The binder covers a patch of lysozyme made up of a helix with both hydrophobic and acidic side chains, a neighbouring loop, and a cluster of basic residues at one edge. It is a 64-residue minibinder built from two helices. Every structure and outcome here is computed, and none is measured in an assay.

Target sequence: MNKDKLREEIAEDEGCKFEIYLDHLGLPTYGIGHLVVEGDPEYGQPVGTSVDEERVRQVFNLDIAVTIEDCKILFDGFDDYPEECQHILANMMFNMGRPRLSKFVGMKSGIYAKDWNRAADEMVDSRWYDQVTNRAKRLVARMRALSEAE

Starting binder: MSLEEEVQVLAERQAMQFKRGAEESGDEFSDEEFDQAVDYYAELYRKALEEILEEAEEEEEAKQ

Predicted starting complex, target first:
């Protein structure tokens, strides 16, 4: 796994704002998809309040580390997967979380069998694919490309 | 804010998102399951912080 590349890819897909904004559910968020909760210094501050770039970077690094650990729990043998597969799964995990990603049993079976086209077909056959279509199309194409790499 | 307080806040955030994901998938999610998710993510965040601190310490020592 290339953590620098993963960070760049996820930051591009999620977007990065150094201020408090509302996510697609209307919830206060800052940085790279980091939800504001009670206990945060940002809690209760208005949309548009500036957030320090170092804080954004620090919380993103932690969130990525936790995302990778969730991948290791959900996917047996994750550390031995092709690097590109690891990046695809980490991106999906960061986006939807472990409960939603756990429902991709057909994708998991495809990955275990190294049937990358089956895994990609199962990614397309999902509510996630319909919800984040452009991001999902890129990740599906990357998954299919593994069938040509051997 | 202490390191453990930061870990707790990060973990509660992840547990909230986990709960929302489970409920969106049609599962009920109890207060006990929420507390378990908080404990789980707290351990993950603690480990992540320890690794980051160790890497920073190793880099500083390598400069000496």
């Amino acid at each position: 796994m290339n953590k620098d590349k993963l960070r760049e890819e996820i930051a591009e897909d999620e977007g990065c704002k150094f201020e408090i904004y509302l996510d697609h559910l209307g919830l206060p968020t800052y940085g790279i998809g980091h939800l504001v909760v009670e206990g945060d210094p940002e809690y209760g501050q208005p949309v548009g309040t500036s957030v320090d770039e170092e804080r954004v970077r620090q919380v993103f690094n932690l969130d990525i580390a936790v995302t990778i650990e969730d991948c290791k729990i959900l996917f047996d043998g994750f550390d031995d997967y092709p690097e590109e597969c690891q990046h695809i799964l980490a991106n999906m995990m960061f986006n939807m979380g472990r409960p939603r990603l756990s429902k991709f049993v057909g994708m998991k079976s495809g990955i275990y069998a190294k049937d990358w086209n089956r895994a990609a077909d199962e990614m397309v056959d999902s509510r996630w694919y319909d919800q984040v279509t452009n991001r999902a199309k890129r990740l599906v194409a990357r998954m299919r490309a593994l069938s040509e790499a051997e | 804010m202490s390191l453990e307080e930061e870990v707790q806040v990060l973990a509660e955030r992840q547990a909230m998102q986990f709960k929302r994901g489970a409920e969106e998938s049609g599962d009920e999610f109890s207060d006990e399951e929420f507390d378990q998710a908080v404990d789980y993510y707290a351990e993950l965040y603690r480990k992540a912080l320890e690794e980051i601190l160790e890497e920073a310490e190793e880099e500083e020592e390598a400069k000496q």

Each trial makes one or more replacements in the reference, the best binder so far, which at first is the starting design.

## Trial 1: Y41K

Binder Y41, in helix 2, lies against target V66 and D70 and hydrogen-bonds to D70. Replacing it with lysine is predicted to weaken binding greatly. The variant cannot be placed reliably on the target, so its contacts are unknown. Lysine could in principle pair with D70, but a flexible chain probably cannot stand in for the ring's broad surface.

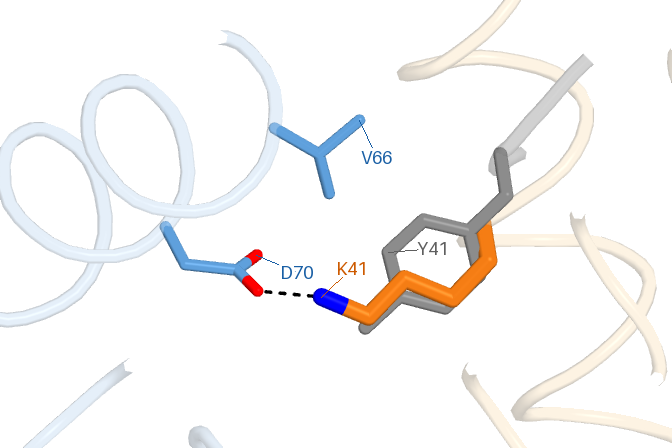
Y41K beside target V66 and D70, with the old side chain in gray, the new one in orange and target residues in blue. Only one of the repeated predictions is pictured each time, with dashes for its possible hydrogen bonds; the text counts only contacts that most of the models share.

## Trial 2: V9I, Q17N, Y41F

In helix 1, binder V9 rests on target G39 and D40, and binder Q17 on target L35. Binder Y41 hydrogen-bonds to target D70. Together, the replacements rank far lower. I9 keeps valine's partners, the shorter N17 has no stable contact, and F41 retains only V66. The lost contacts with L35 and D70 may both contribute.

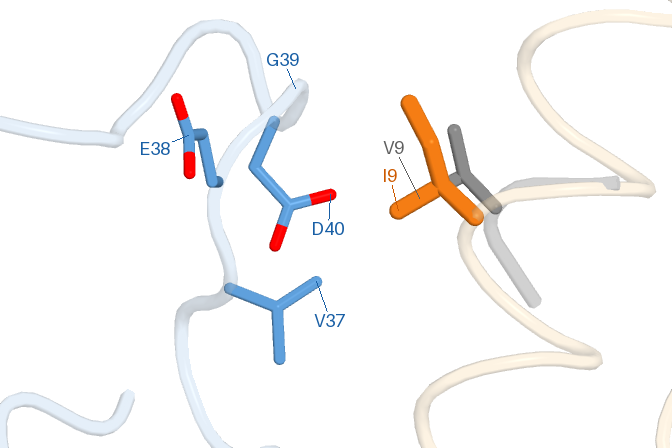
V9I next to target V37, E38, G39 and D40.

## Trial 3: R13V

Binder R13, in helix 1, lies across target loop residues H34, L35 and V37 and hydrogen-bonds to H34. With valine here, the design ranks lower. V13 touches the same three residues but cannot form that bond, so the likely cost is a polar link to the loop removed with nothing in its place.

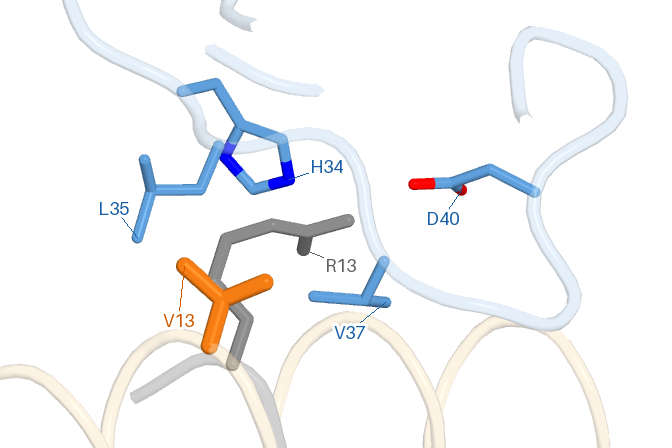
R13V with target H34, L35, V37 and D40.

## Trial 4: R13Q

The same binder arginine, bonded to target H34, now becomes glutamine. The change is predicted to weaken binding. Q13 still meets target H34, L35 and V37, but makes no hydrogen bond to them. A shorter, neutral amide apparently cannot reproduce arginine's polar link.

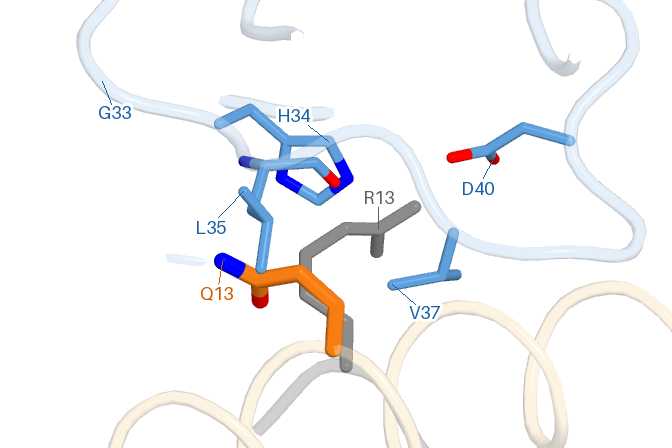
R13Q among target G33, H34, L35, V37 and D40.

## Trial 5: I52M

Binder I52, in helix 2, sits against target L62. Methionine ranks higher, and this design becomes the reference. M52 keeps L62 and also reaches target Q58. Its longer, unbranched side chain probably extends the packing by one more turn of the target helix.

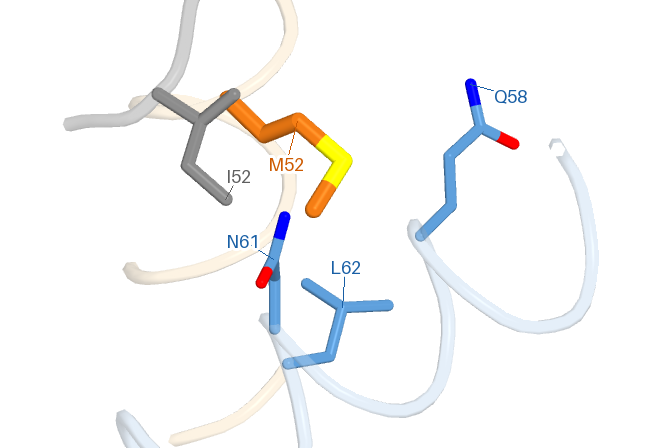
I52M facing target Q58, N61 and L62.

## Trial 6: V9T, R13A, A56Q

Binder V9 touches target G39 and D40. In this reference, binder R13 covers target H34, L35 and V37, hydrogen-bonds to H34 and the L35 backbone, and forms a salt bridge with D40. Binder A56, in helix 2, has no lasting contact. The combination is predicted to strengthen binding, and all three replacements carry forward.

T9 now hydrogen-bonds to D40 and touches V37 and G39. A13 keeps only L35, Q56 grazes target Q58, and binder M16 shifts from V37 to L35. Threonine's hydroxyl may supply the polar link to the loop that makes arginine dispensable, although no replacement here is tested alone.

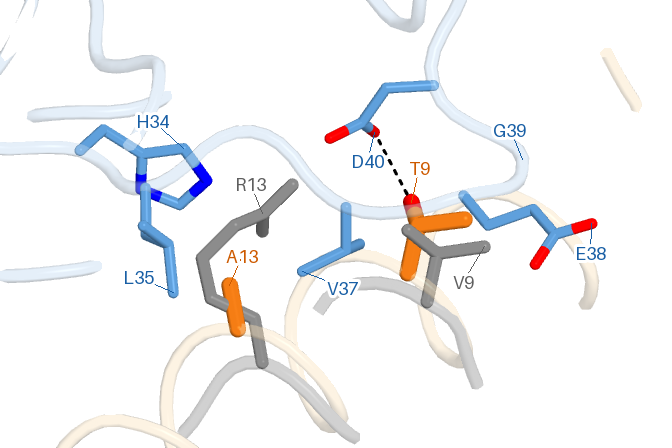
R13A and V9T along the target loop, including H34, L35, V37 and D40.

## Trial 7: M1W

M1, at the binder's N-terminus, leans on target P41. Tryptophan in its place ranks lower than the reference. W1 still meets P41, and binder E6 gains a salt bridge with target R55, so the contacts do not explain the drop.

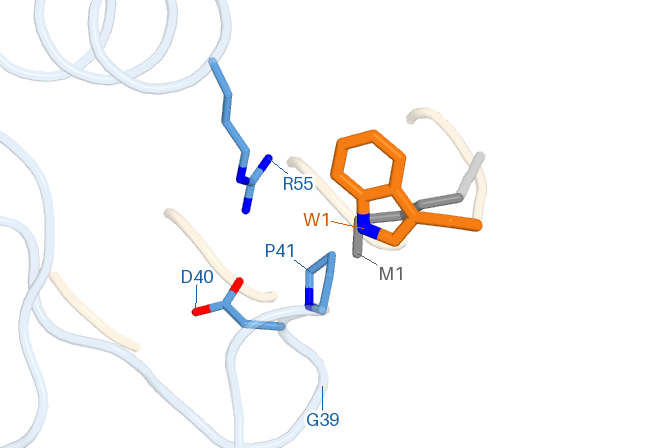
M1W near target G39, D40, P41 and R55.

## Trial 8: E6M, F29L

Binder E6, in helix 1, only brushes target R55 in the reference. F29, in the loop between the binder's helices, has no consistent target partner. The pair of replacements ranks higher and joins the reference. M6 makes light contact with target V59 and L62, while L29 stays off the interface. Methionine may suit that hydrophobic patch, but the contact is faint, and an effect of L29 within the binder is also possible.

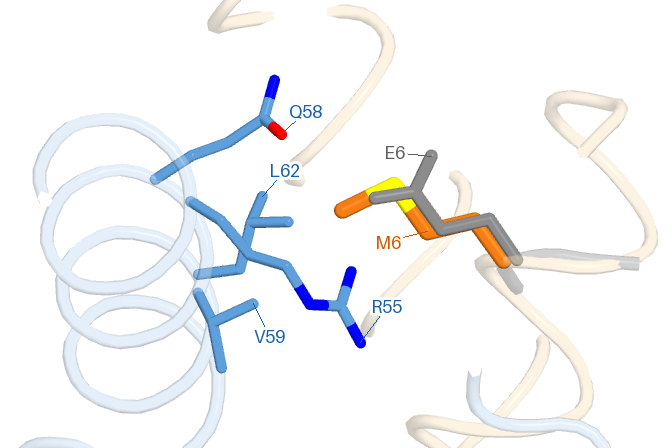
E6M with target R55, Q58, V59 and L62.

## Trial 9: E12L, A22P, K47L

In helix 1, binder E12 skims target V37 and E38, and binder A22 sits on target P99. Binder K47, in helix 2, just reaches target E69. Predicted binding is much weaker after these replacements.

L12 settles on V37, P22 leaves P99 and grazes target Q131, and L47 has no stable contact. Binder S25 loses target K103, although binder R20 and Y40 gain packing against target L35 and D70, respectively. Proline lacks the backbone NH that a helix uses for hydrogen bonding, so distortion of helix 1 is one plausible cause.

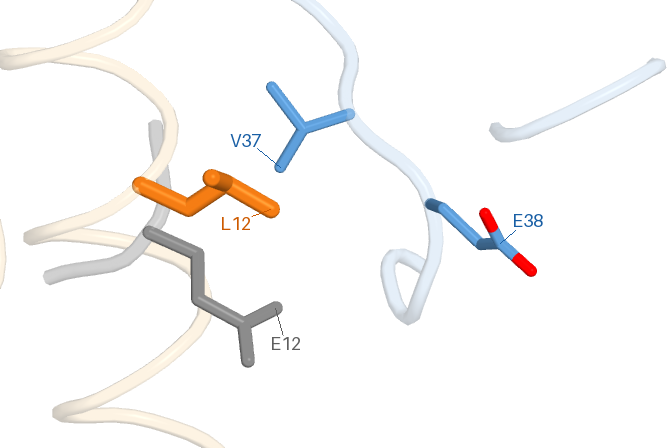
E12L beside target V37 and E38.

## Trial 10: L10K, R20D

Binder L10 rests against target V59, and binder R20 lightly touches target L27, both from helix 1. The variant ranks far lower. The binder adopts a different pose, in which K10 meets target L62 and V66 and forms a salt bridge with target D63. A charge at a hydrophobic contact may disfavor the original arrangement, though the charge reversal at position 20 could contribute too.

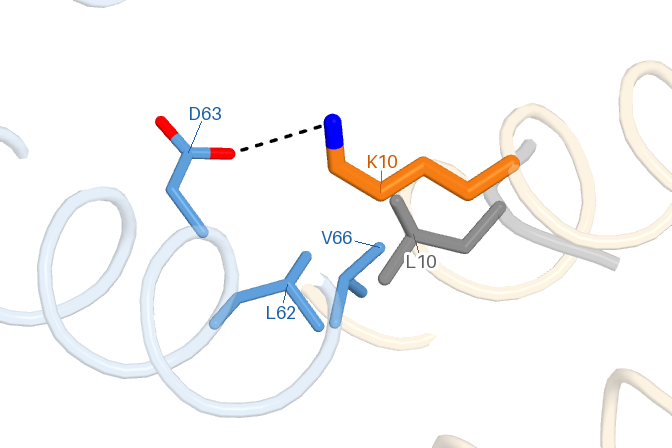
L10K with target L62, D63 and V66, the old binder overlaid on the new pose.

## Trial 11: L10I, F18Y

Binder L10 contacts target V59, while binder F18, further along helix 1, lies on target R98 and P99. These replacements are predicted to weaken binding sharply. I10 keeps V59 and adds target H34, and Y18 keeps both partners. Binder Y45 gains packing against target D63, but binder T9 now touches target D40 without a hydrogen bond. Isoleucine branches close to the backbone and might shift the helix against the loop, though its effect is not isolated.

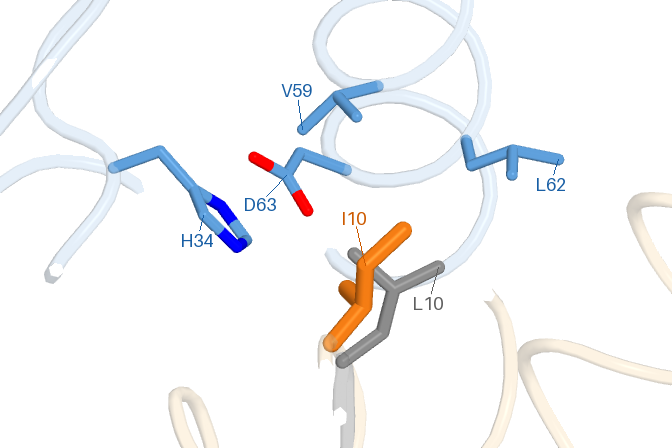
L10I among target H34, V59, L62 and D63.

## Trial 12: L10P, A13G, A48P

In the reference, binder L10 and A13 touch target V59 and V37, respectively, and binder A48 sits at the edge of target L62 and A65. The new design ranks far lower. No dependable bound arrangement emerges. With a proline in each helix and a flexible glycine in the first, the binder's own fold is probably compromised.

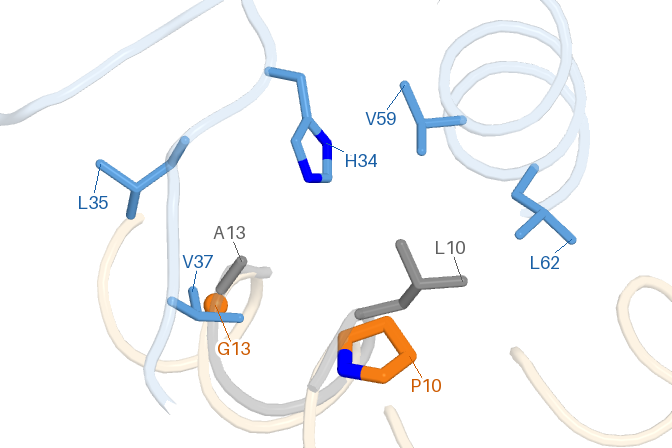
A13G and L10P with target H34, L35, V37, V59 and L62.

## Trial 13: A13L, S25N, L49F

Binder A13 and S25, in helix 1, contact target V37 and K103, respectively. Binder L49, in helix 2, contacts target L62. A large weakening of binding is predicted.

L13 moves onto target H34 and L35, N25 keeps K103 and hydrogen-bonds to the backbone of target P99, and F49 stays on L62. Elsewhere, binder T9 loses its hydrogen bond to target D40, binder M16 loses L35, and binder D27 loses its salt bridge with K103. The larger side chains may make their own contacts at their neighbours' expense.

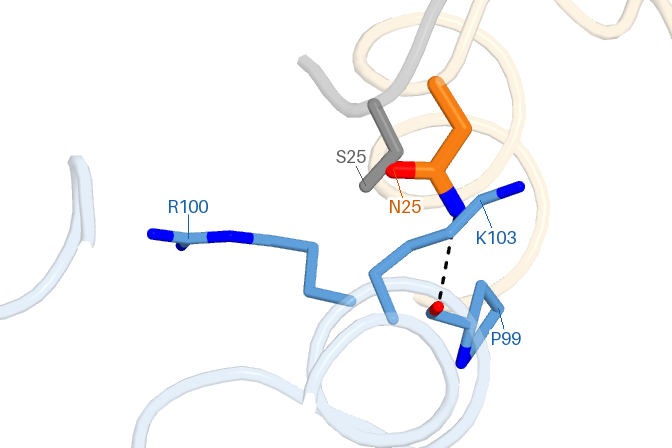
S25N near target P99, R100 and K103.

## Trial 14: F18L, Y45S

Binder F18 covers target R98 and P99. Binder Y45, in helix 2, lies on target L62 and V66 and hydrogen-bonds to target D63. Replacing both puts the design far lower in rank. Its placement on the target is too uncertain to read contacts from. Serine keeps a hydroxyl but lacks tyrosine's reach and bulk, and losing two aromatic rings likely removes too much packing.

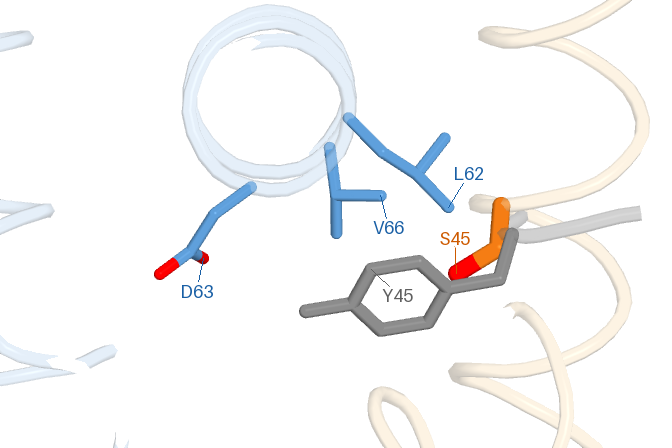
Y45S facing target L62, D63 and V66.

## Trial 15: F18Y, R20M, S25Q

Binder F18 lies on target R98 and P99, binder R20 brushes target L27, and binder S25 touches target K103. Predicted binding is essentially unchanged, and the reference stays.

Y18 keeps both contacts, M20 sits more fully on L27, and Q25 spans target R100 and K103. Binder D27 loses its salt bridge with K103, so gains and losses may cancel. Tyrosine at 18 appears tolerable here, which points tentatively to L10I as the problem in trial 11.

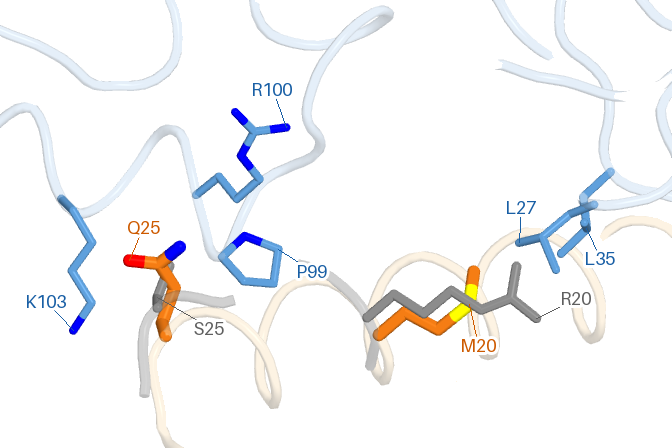
S25Q and R20M with target L27, L35, P99, R100 and K103.

## Trial 16: M1S, F18L

Binder M1 touches target P41, and binder F18 touches target R98 and P99. The two replacements are predicted to weaken binding. S1 has no lasting contact, and L18 holds only P99. Binder A22 also loses P99, binder E24 its salt bridge with target R100, and binder Y41 its packing against target D70. A ring at 18 may help seat this end of the binder, but the loss of P41 could matter as well.

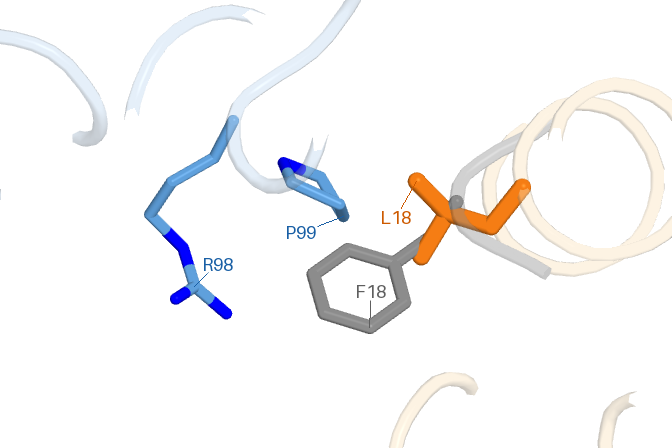
F18L beside target R98 and P99.

## The final design and what the target wants

The best design is the reference set in trial 8. It carries E6M, V9T, R13A, F29L, I52M and A56Q, ranks far higher than the start, and has a confidently predicted interface.

Final binder: MSLEEMVQTLAEAQAMQFKRGAEESGDELSDEEFDQAVDYYAELYRKALEEMLEEQEEEEEAKQ

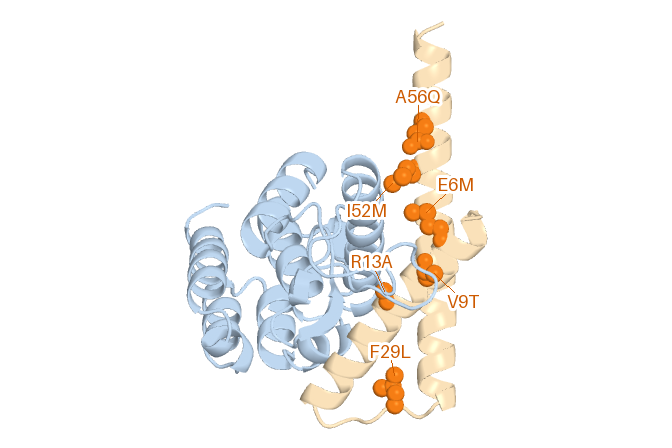
The whole final complex, with the target in pale blue, the binder in pale orange and side chains that differ from the start as orange spheres.

Along the target helix from Q58 to I73, the predictions favor hydrophobic packing combined with hydrogen bonds to its acidic residues. Tyrosine provides both: binder Y40 and Y41 bond to target D70, and binder Y45 to target D63. Binder L44, L49 and M52 extend the packing. Single replacements support tyrosine over lysine at 41 and methionine over isoleucine at 52.

At the target loop from H34 to P41, the predictions favor keeping a polar link, either from binder R13 or, in the higher-ranked designs, from binder T9 alongside a small A13. Methionine is preferred to tryptophan at binder position 1. Combined replacements suggest, less directly, keeping leucine at binder position 10 against target V59 and an aromatic ring at 18 against target R98 and P99. Binder E24 and D27 complement target R100 and K103, though neither is varied.

The predictions argue against proline within the binder's helices, charge at its hydrophobic contacts, and trading its interface aromatics for smaller side chains. Several lower-ranked designs gain a contact, so each gain has to be weighed against what shifts elsewhere.